# Nanobody mutations against a Methylocystis DUF2019 protein

The target is a DUF2019 domain-containing protein from Methylocystis.

Target sequence: MPAKKRSPFAWIIIERFRQSAKVADFGYQQEDHAMQLAGLRAVDRAAKQLDLVCGPDGRLELVPLLDDPDLSVAVFAAGYLVKRMPERALAVLNDIEQRGHVEVRMTAGSILRRYKKGELDM

Starting nanobody, numbered sequentially along the chain: QVQLQESGGGLVQPGGSLRLSCAASGSIASLDFIGWYRQPPGKQREWVATIIGTDELLYADSVKGRFAISRDNAKNTVYLQMNDLKPEDTAVYYCNAGRKNKDSWGQGTQVTVSS

Predicted structure:
Amino acid sequence: MPAKKRSPFAWIIIERFRQSAKVADFGYQQEDHAMQLAGLRAVDRAAKQLDLVCGPDGRLELVPLLDDPDLSVAVFAAGYLVKRMPERALAVLNDIEQRGHVEVRMTAGSILRRYKKGELDM
Amino acid sequence: QVQLQESGGGLVQPGGSLRLSCAASGSIASLDFIGWYRQPPGKQREWVATIIGTDELLYADSVKGRFAISRDNAKNTVYLQMNDLKPEDTAVYYCNAGRKNKDSWGQGTQVTVSS
């Protein structure tokens, strides 16, 4: 199969994903639901944009973020990857649920719960 | 750690406009996000608007279409243009920024919207 060419804009969209994840987690830490929700929507837009711009497997551009040292980034990357690569993404989510700060532990738990119930819309 | 200083608050009539400034002690281009919160009298602090990185703007529903956040990287300054001000916009406005796992807050500037 021919090698898939990387979109020249993928790194910009990945960076927006990272920064948006931090906004969502900060809103959660501040107990500001409006900020948290705005951040969550921005994360979702970036993930969906990867799907559009980088081809049908564009979301896989998030895979390196599974190892991001900022757990607010890693938890959302795992959430958006769990349907496509459940073994690795679930391992990340379970690890974060055990060792992250309160907000990322709760975020990981929510993603895990919704995934197991077939209710995850990511 | 970035130091933040707000300015531009004051007394204004309903329907009026104000422009708030937030001067940062270091480069705002390296921040993950920077924006504004406000604390109305007797209420909890609430989010107003945020710039993500360099180009994405987020607003609370209560200010959409009336407020505009922007930045000037050369001056390391973020602005909040507030138009069509209402009495419920009365609050102390705080600049807030995040980088990595740390956040910074300014000291606040008072905005009073009154007849």
């Amino acid at each position: 199969m021919p090698a898939k060419k990387r979109s020249p804009f993928a790194w910009i969209i990945i960076e927006r994903f990272r920064q948006s994840a931090k906004v969502a987690d900060f809103g959660y830490q501040q107990e500001d639901h409006a900020m948290q929700l705005a951040g969550l929507r921005a994360v979702d837009r970036a993930a969906k944009q990867l799907d559009l711009v980088c081809g049908p497997d564009g979301r896989l551009e998030l895979v390196p973020l599974l190892d991001d040292p900022d757990l607010s980034v890693a938890v959302f990357a795992a959430g958006y990857l769990v349907k496509r690569m459940p073994e690795r993404a679930l391992a990340v989510l379970n690890d974060i649920e055990q060792r992250g700060h309160v907000e990322v532990r709760m975020t990981a738990g929510s993603i895990l719960r919704r995934y197991k119930k077939g209710e995850l819309d990511m | 750690q970035v130091q933040l200083q707000e300015s531009g608050g004051g007394l204004v009539q309903p329907g009026g406009s104000l422009r708030l400034s937030c001067a940062a002690s270091g480069s705002i281009a390296s921040l993950d996000f920077i924006g504004w919160y406000r604390q109305p009298p007797g209420k909890q602090r609430e989010w107003v608007a945020t710039i993500i990185g360099t180009d994405e703007l987020l607003y609370a529903d209560s200010v959409k279409g009336r407020f505009a956040i922007s930045r000037d990287n050369a001056k390391n300054t973020v602005y909040l243009q507030m138009n069509d001000l209402k009495p419920e916009d009365t609050a102390v406005y705080y600049c807030n920024a995040g980088r990595k796992n740390k956040d910074s807050w300014g000291q606040g500037t008072q905005v009073t919207v009154s007849s």

All structures and binding effects here are predicted by computation rather than measured.

## L58G

What happens when binder L58, in CDR2, becomes glycine?

Result: Predicted binding is much weaker. Leucine rests against target A38, whereas the mutant has no reliable placement on the target. Glycine removes the nonpolar side chain and loosens the backbone, and either change could be responsible.

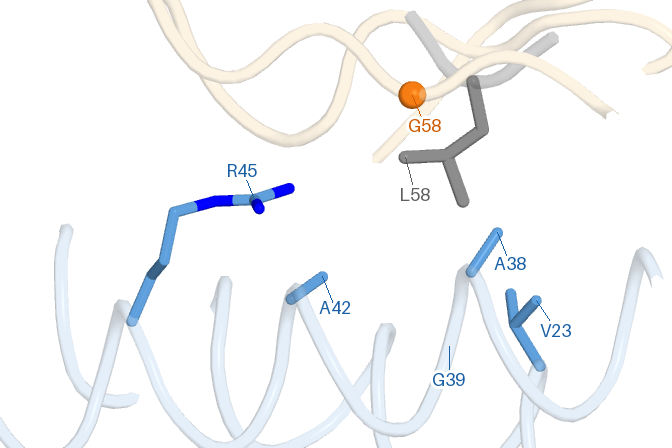
L58G near target V23, A38 and R45, with the old side chain gray, the new one orange and target residues blue. The close-ups each come from a single predicted structure, whose polar contacts are dashed; only those that persist from model to model count as bonds in the text.

## N96R

How does arginine fare in place of binder N96, in CDR3?

Result: The mutant is a far poorer predicted binder. Asparagine lies against target F26. Arginine instead forms a salt bridge with target D32, and the nanobody sits differently. The new charge pair apparently cannot make up for leaving the original arrangement.

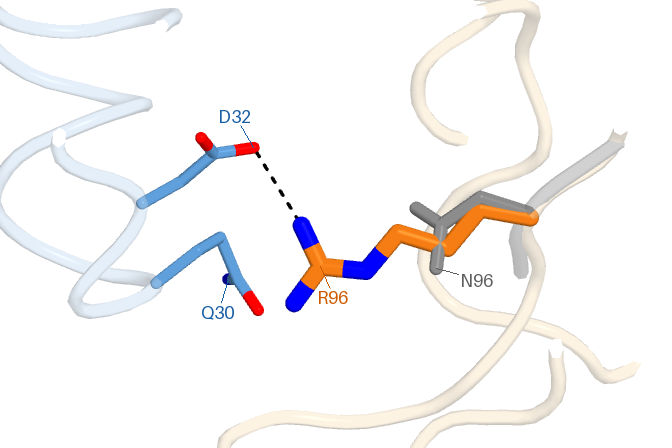
N96R with target Q30 and D32, the old binder laid onto the new pose.

## L31F

What does an aromatic ring do at binder L31, in CDR1?

Result: Predicted affinity rises, and L31F becomes the incumbent. Leucine and phenylalanine alike only graze target Q19, so the benefit may be indirect. In CDR2, binder T54 gains contact with target E15 and hydrogen bonds to target Q19, while binder D55 loses its salt bridge to target R16.

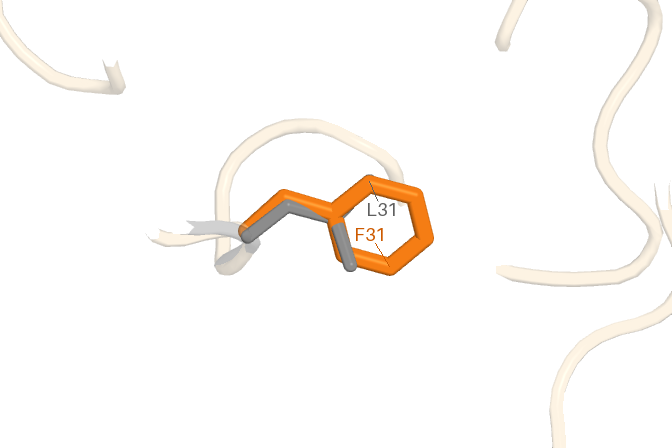
L31F, with no target residue close enough to be drawn.

## N101F

What if binder N101, in CDR3, also becomes phenylalanine?

Result: The mutation is computed to be strongly unfavorable. Asparagine brushes target D70, but the ring finds no lasting partner. Binder D32 gains contact with target Q19, while binder T54 loses its hold on target E15 and Q19. A polar side chain may suit this edge better.

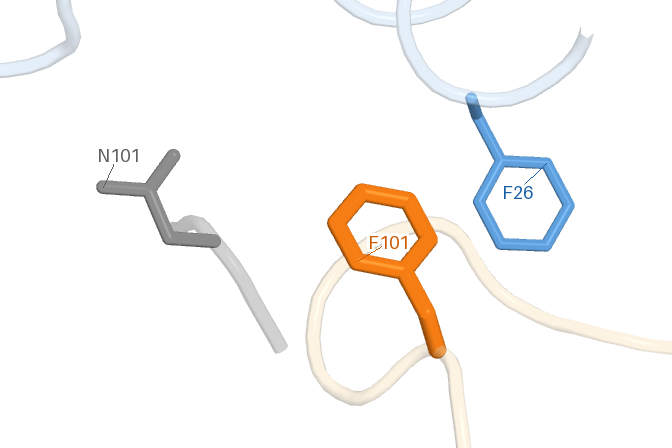
N101F with target F26, the old binder laid onto the new pose.

## I52Y

How does the interface respond to tyrosine at binder I52, in CDR2?

Result: Predicted affinity falls sharply. Isoleucine fits against Q19 and V23 on a target helix, and with tyrosine no dependable complex emerges. The long, rigid ring is probably too bulky for that space.

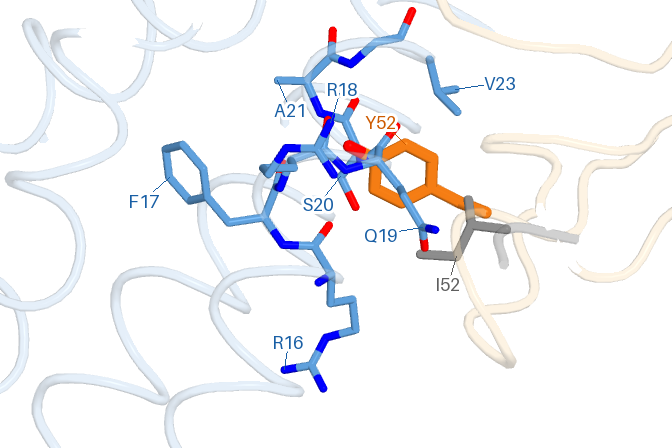
I52Y near target Q19, S20 and V23, the mutant laid onto the earlier design's pose.

## T54H

What comes of replacing binder T54, in CDR2, with histidine?

Result: Predicted binding is about the same, and the incumbent stays. Threonine touches target E15 and hydrogen-bonds to target Q19, whereas histidine makes no persistent contact. Binder G53 also loses its backbone hydrogen bond to Q19, though binder D32 now meets that residue. These hydrogen bonds seem dispensable or replaceable.

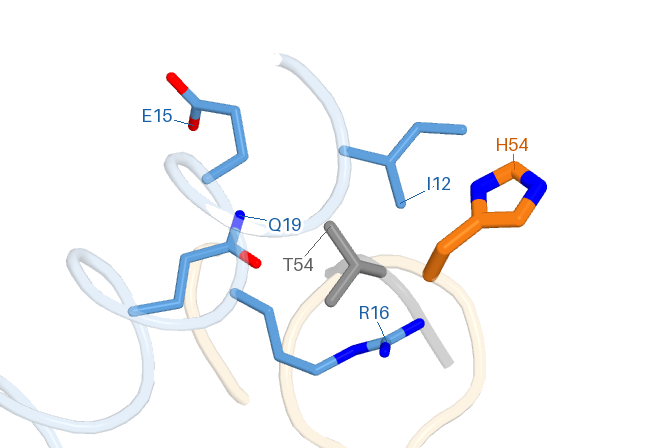
T54H beside target I12, E15, R16 and Q19.

## E56L

What is the effect of exchanging binder E56, in CDR2, for leucine?

Result: Predicted binding is far weaker. Glutamate lies along target R16 and forms salt bridges with it and target R45. The leucine mutant cannot be placed with confidence, probably because it leaves these positive groups without their acidic partner.

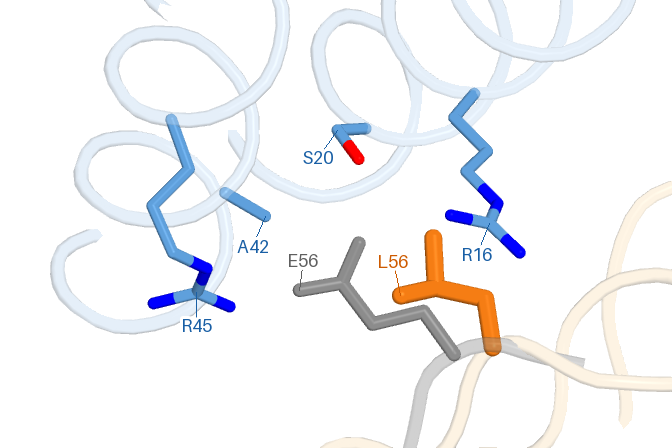
E56L near target R16, S20, A42 and R45.

## D32W

How does tryptophan compare with aspartate at binder position 32, in CDR1?

Result: The mutant is a poorer predicted binder. Aspartate forms a salt bridge with target K22, although it also sits near the like-charged target E15. Tryptophan spreads across target R18, Q19 and K22, and binder K100 gains a backbone hydrogen bond to K22.

The salt bridge is gone, however, as are the backbone hydrogen bonds from binder G53 and T54 to Q19 and the T54 contact with E15. Broader packing does not appear to repay these losses.

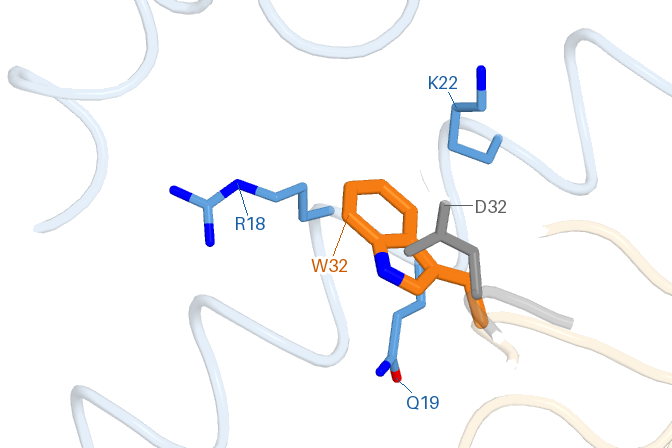
D32W beside target R18, Q19 and K22.

## I52D

What happens with a small acidic residue at binder I52?

Result: This is computed to be highly unfavorable. Isoleucine covers target Q19 and V23, while the aspartate mutant has no trustworthy pose. Burying a charge beside valine is likely costly. Together with I52Y, this suggests the site needs a nonpolar side chain of moderate size.

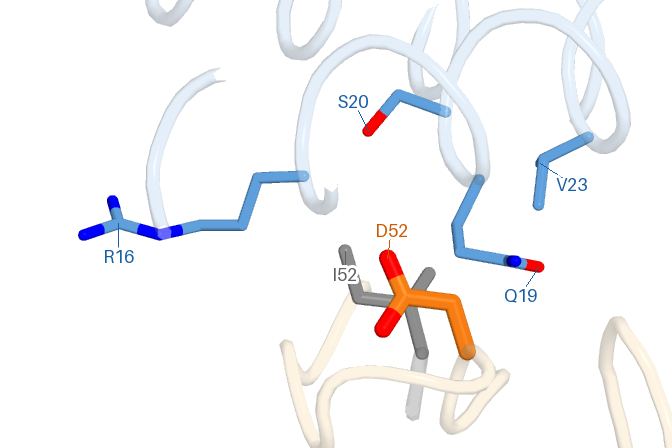
I52D near target R16, Q19, S20 and V23.

## T50S

What follows from trimming binder T50, in CDR2, to serine?

Result: Predicted affinity drops steeply. Threonine lightly touches target V23 and M35. Serine keeps only the faint M35 contact, and the pose changes. Such light contacts hardly explain the drop, but threonine's branched shape may help support the binding face.

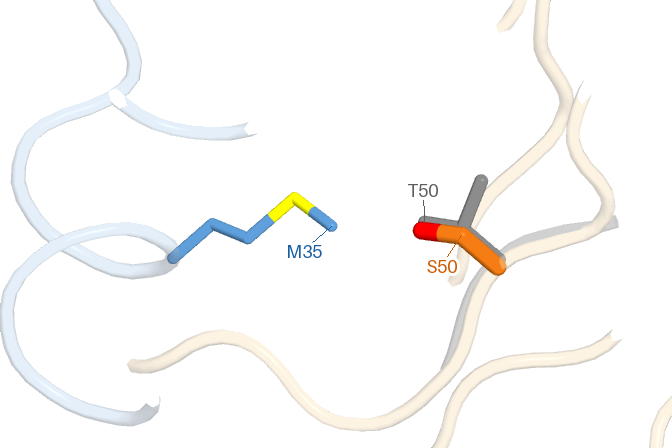
T50S with target M35, the old binder laid onto the new pose.

## D103Q

How does the design fare when binder D103, in CDR3, becomes glutamine?

Result: Predicted binding is stronger, so the incumbent now carries L31F and D103Q. Both side chains lie against target F26, and a neutral amide may suit that ring better than a negative charge. Binder D32 gains contact with target Q19. The gain comes even though binder G53 and T54 lose their backbone hydrogen bonds to Q19 and T54 leaves target E15.

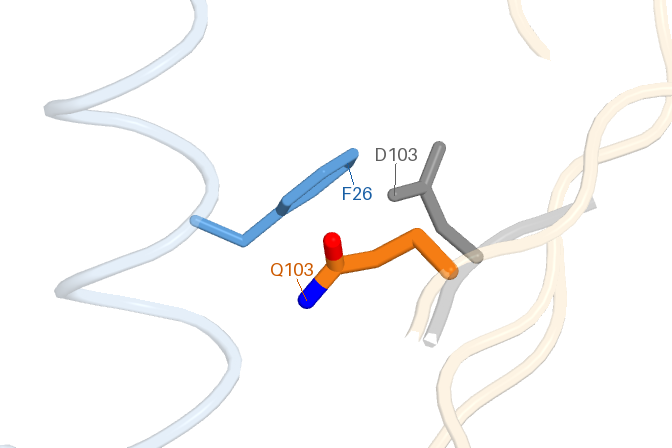
D103Q beside target F26.

## L58F

What does enlarging binder L58 to phenylalanine do?

Result: The mutant is a much poorer predicted binder. Leucine meets target A38, but phenylalanine yields no credible docking arrangement. Since glycine also fares badly, the position seems to need roughly leucine's size and shape.

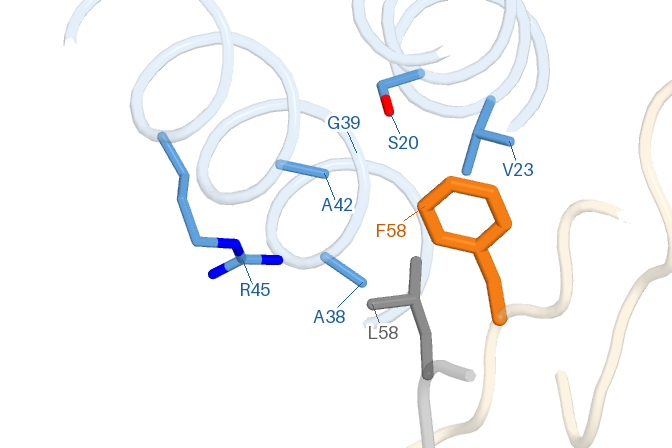
L58F near target V23, A38, G39 and A42.

## T50F

And what about phenylalanine at binder T50?

Result: Predicted binding is again much weaker. Threonine's light contacts with target V23 and M35 give way to an uncertain pose. Light contact need not mean spare room, and the ring may crowd the target or neighboring binder residues.

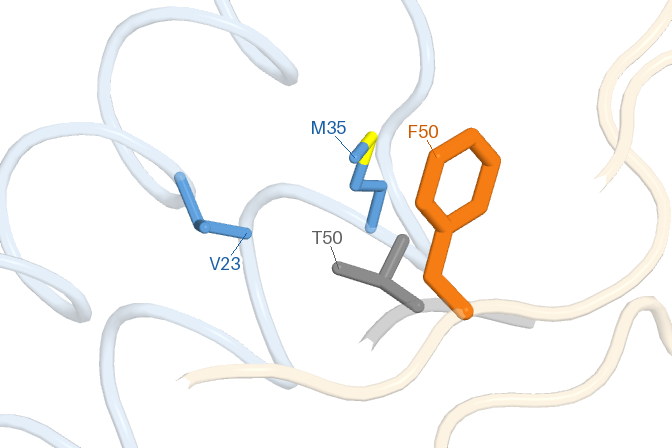
T50F near target V23 and M35.

## Q103M

How does methionine compare with the incumbent's Q103?

Result: Predicted affinity falls a long way. Methionine rests against target F26 just as glutamine does, so the contacts do not explain the loss. Of the residues tried here, the neutral polar one does better than either the acidic or the nonpolar one.

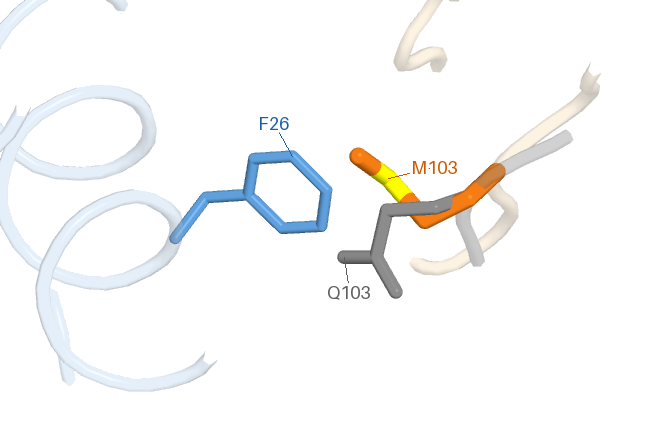
Q103M beside target F26.

## I52L

What changes when binder I52 becomes its isomer, leucine?

Result: The mutant is a better predicted binder, and I52L joins L31F and D103Q in the incumbent. Isoleucine contacts target Q19, S20 and V23, while leucine keeps only Q19. Binder G53 regains its backbone hydrogen bond to Q19, and binder T54 reaches target I12 and E15.

Binder D32 loses contact with Q19, and binder L58 with target A38. Moving the side chain's branch point may let CDR2 settle better while preserving the size and nonpolar character that tyrosine and aspartate change.

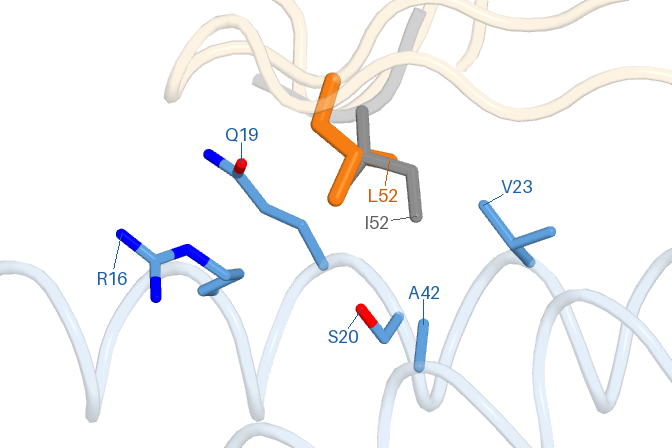
I52L near target R16, Q19, S20 and V23.

## T54Y

What is the outcome of putting tyrosine at binder T54?

Result: The mutation is computed to be unfavorable. Tyrosine keeps the contacts with target I12 and E15 but trades the hydrogen bonds to target Q19 for a backbone hydrogen bond to target R16. Binder E56 also stops lying along R16. Histidine gave up the Q19 bonds at no clear cost, so disturbing E56 may matter more.

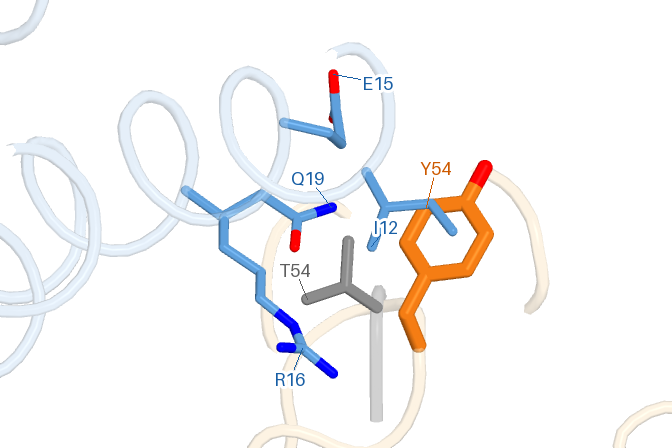
T54Y beside target I12, E15, R16 and Q19.

## F31Y

What does adding a hydroxyl to binder F31 do?

Result: Predicted affinity is essentially unchanged, and the incumbent keeps phenylalanine. That ring skims target Q19, while tyrosine has no consistent contact. This fits a position that acts mainly within the nanobody, where either ring serves.

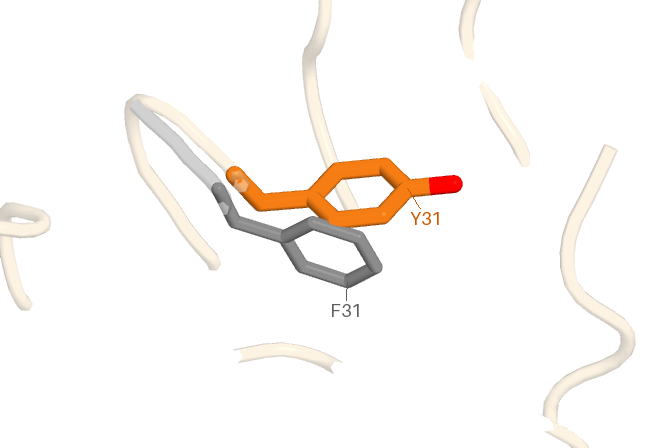
F31Y, with no target residue near enough to be shown.

## K102R

How does arginine compare with lysine at binder position 102, in CDR3?

Result: The mutant is a comparable predicted binder, and the incumbent stands. Neither side chain engages the target steadily, and the positive charge is conserved, so little changes at the interface.

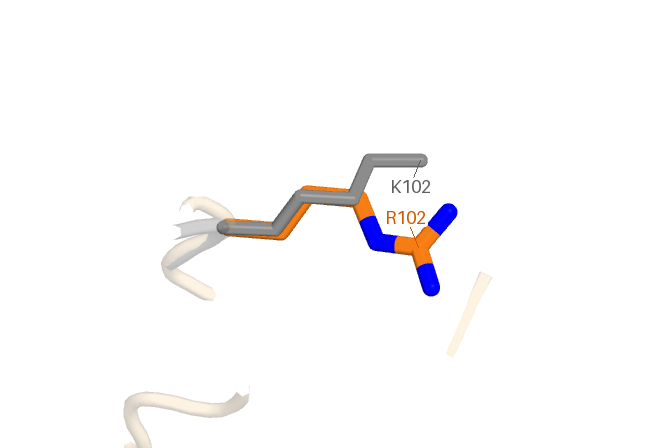
K102R, with no target residue within drawing range.

## T50W

What happens when binder T50 becomes tryptophan?

Result: This is computed to be very unfavorable. Threonine sits just within reach of target V23 and M35, and tryptophan leaves no convincing pose. Alongside the serine and phenylalanine mutants, this suggests a tight spot that tolerates neither trimming nor large rings.

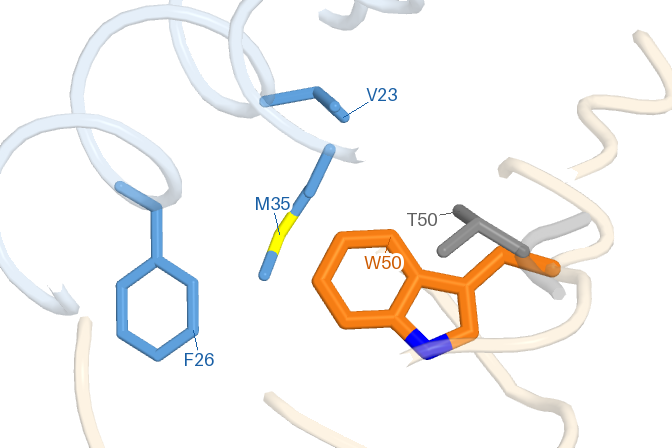
T50W near target V23, F26 and M35.

## What the target wants from a binder

The best design carries L31F, I52L and D103Q. Its predicted binding is much stronger than that of the start, and its modelled interface is confident.

Final sequence: QVQLQESGGGLVQPGGSLRLSCAASGSIASFDFIGWYRQPPGKQREWVATILGTDELLYADSVKGRFAISRDNAKNTVYLQMNDLKPEDTAVYYCNAGRKNKQSWGQGTQVTVSS

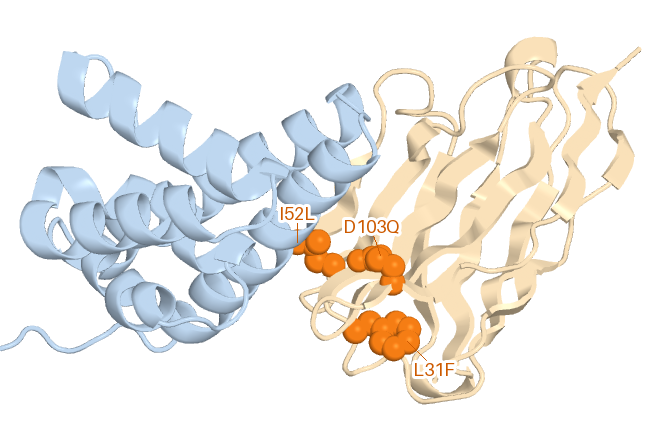
The final complex, with the target pale blue, the binder pale orange and side chains that differ from the start as orange spheres.

The predictions favor covering the target's nonpolar helical surface with aromatic residues. Binder F33 meets target K22, V23 and F26, binder W105 meets F26, and binder Y37 and W47 cover M35, with W47 also reaching A34 and A38. At the edge, binder R45 and W47 hydrogen-bond to target Q30 and D32, respectively. None of these binder positions was mutated, so their importance is inferred from contacts alone.

Around target F26, the predictions favor neutral amides at binder positions 96 and 103. They favor acids opposite the target's basic residues: binder E56 for target R16 and R45, and binder D32 for target K22. In CDR2 they prefer threonine at 50 and leucine at 52 and 58, with binder G53 and T54 hydrogen-bonding to target Q19. An aromatic ring at binder position 31 helps, probably indirectly.

The predictions argue against large rings at binder positions 50, 52 and 58, shrinking 50 or 58, charging 52, and removing the acids at 32 and 56. They also disfavor Y54, R96, F101 and M103 in the binder. Close fit and matched charge appear to count for more than added hydrophobic bulk.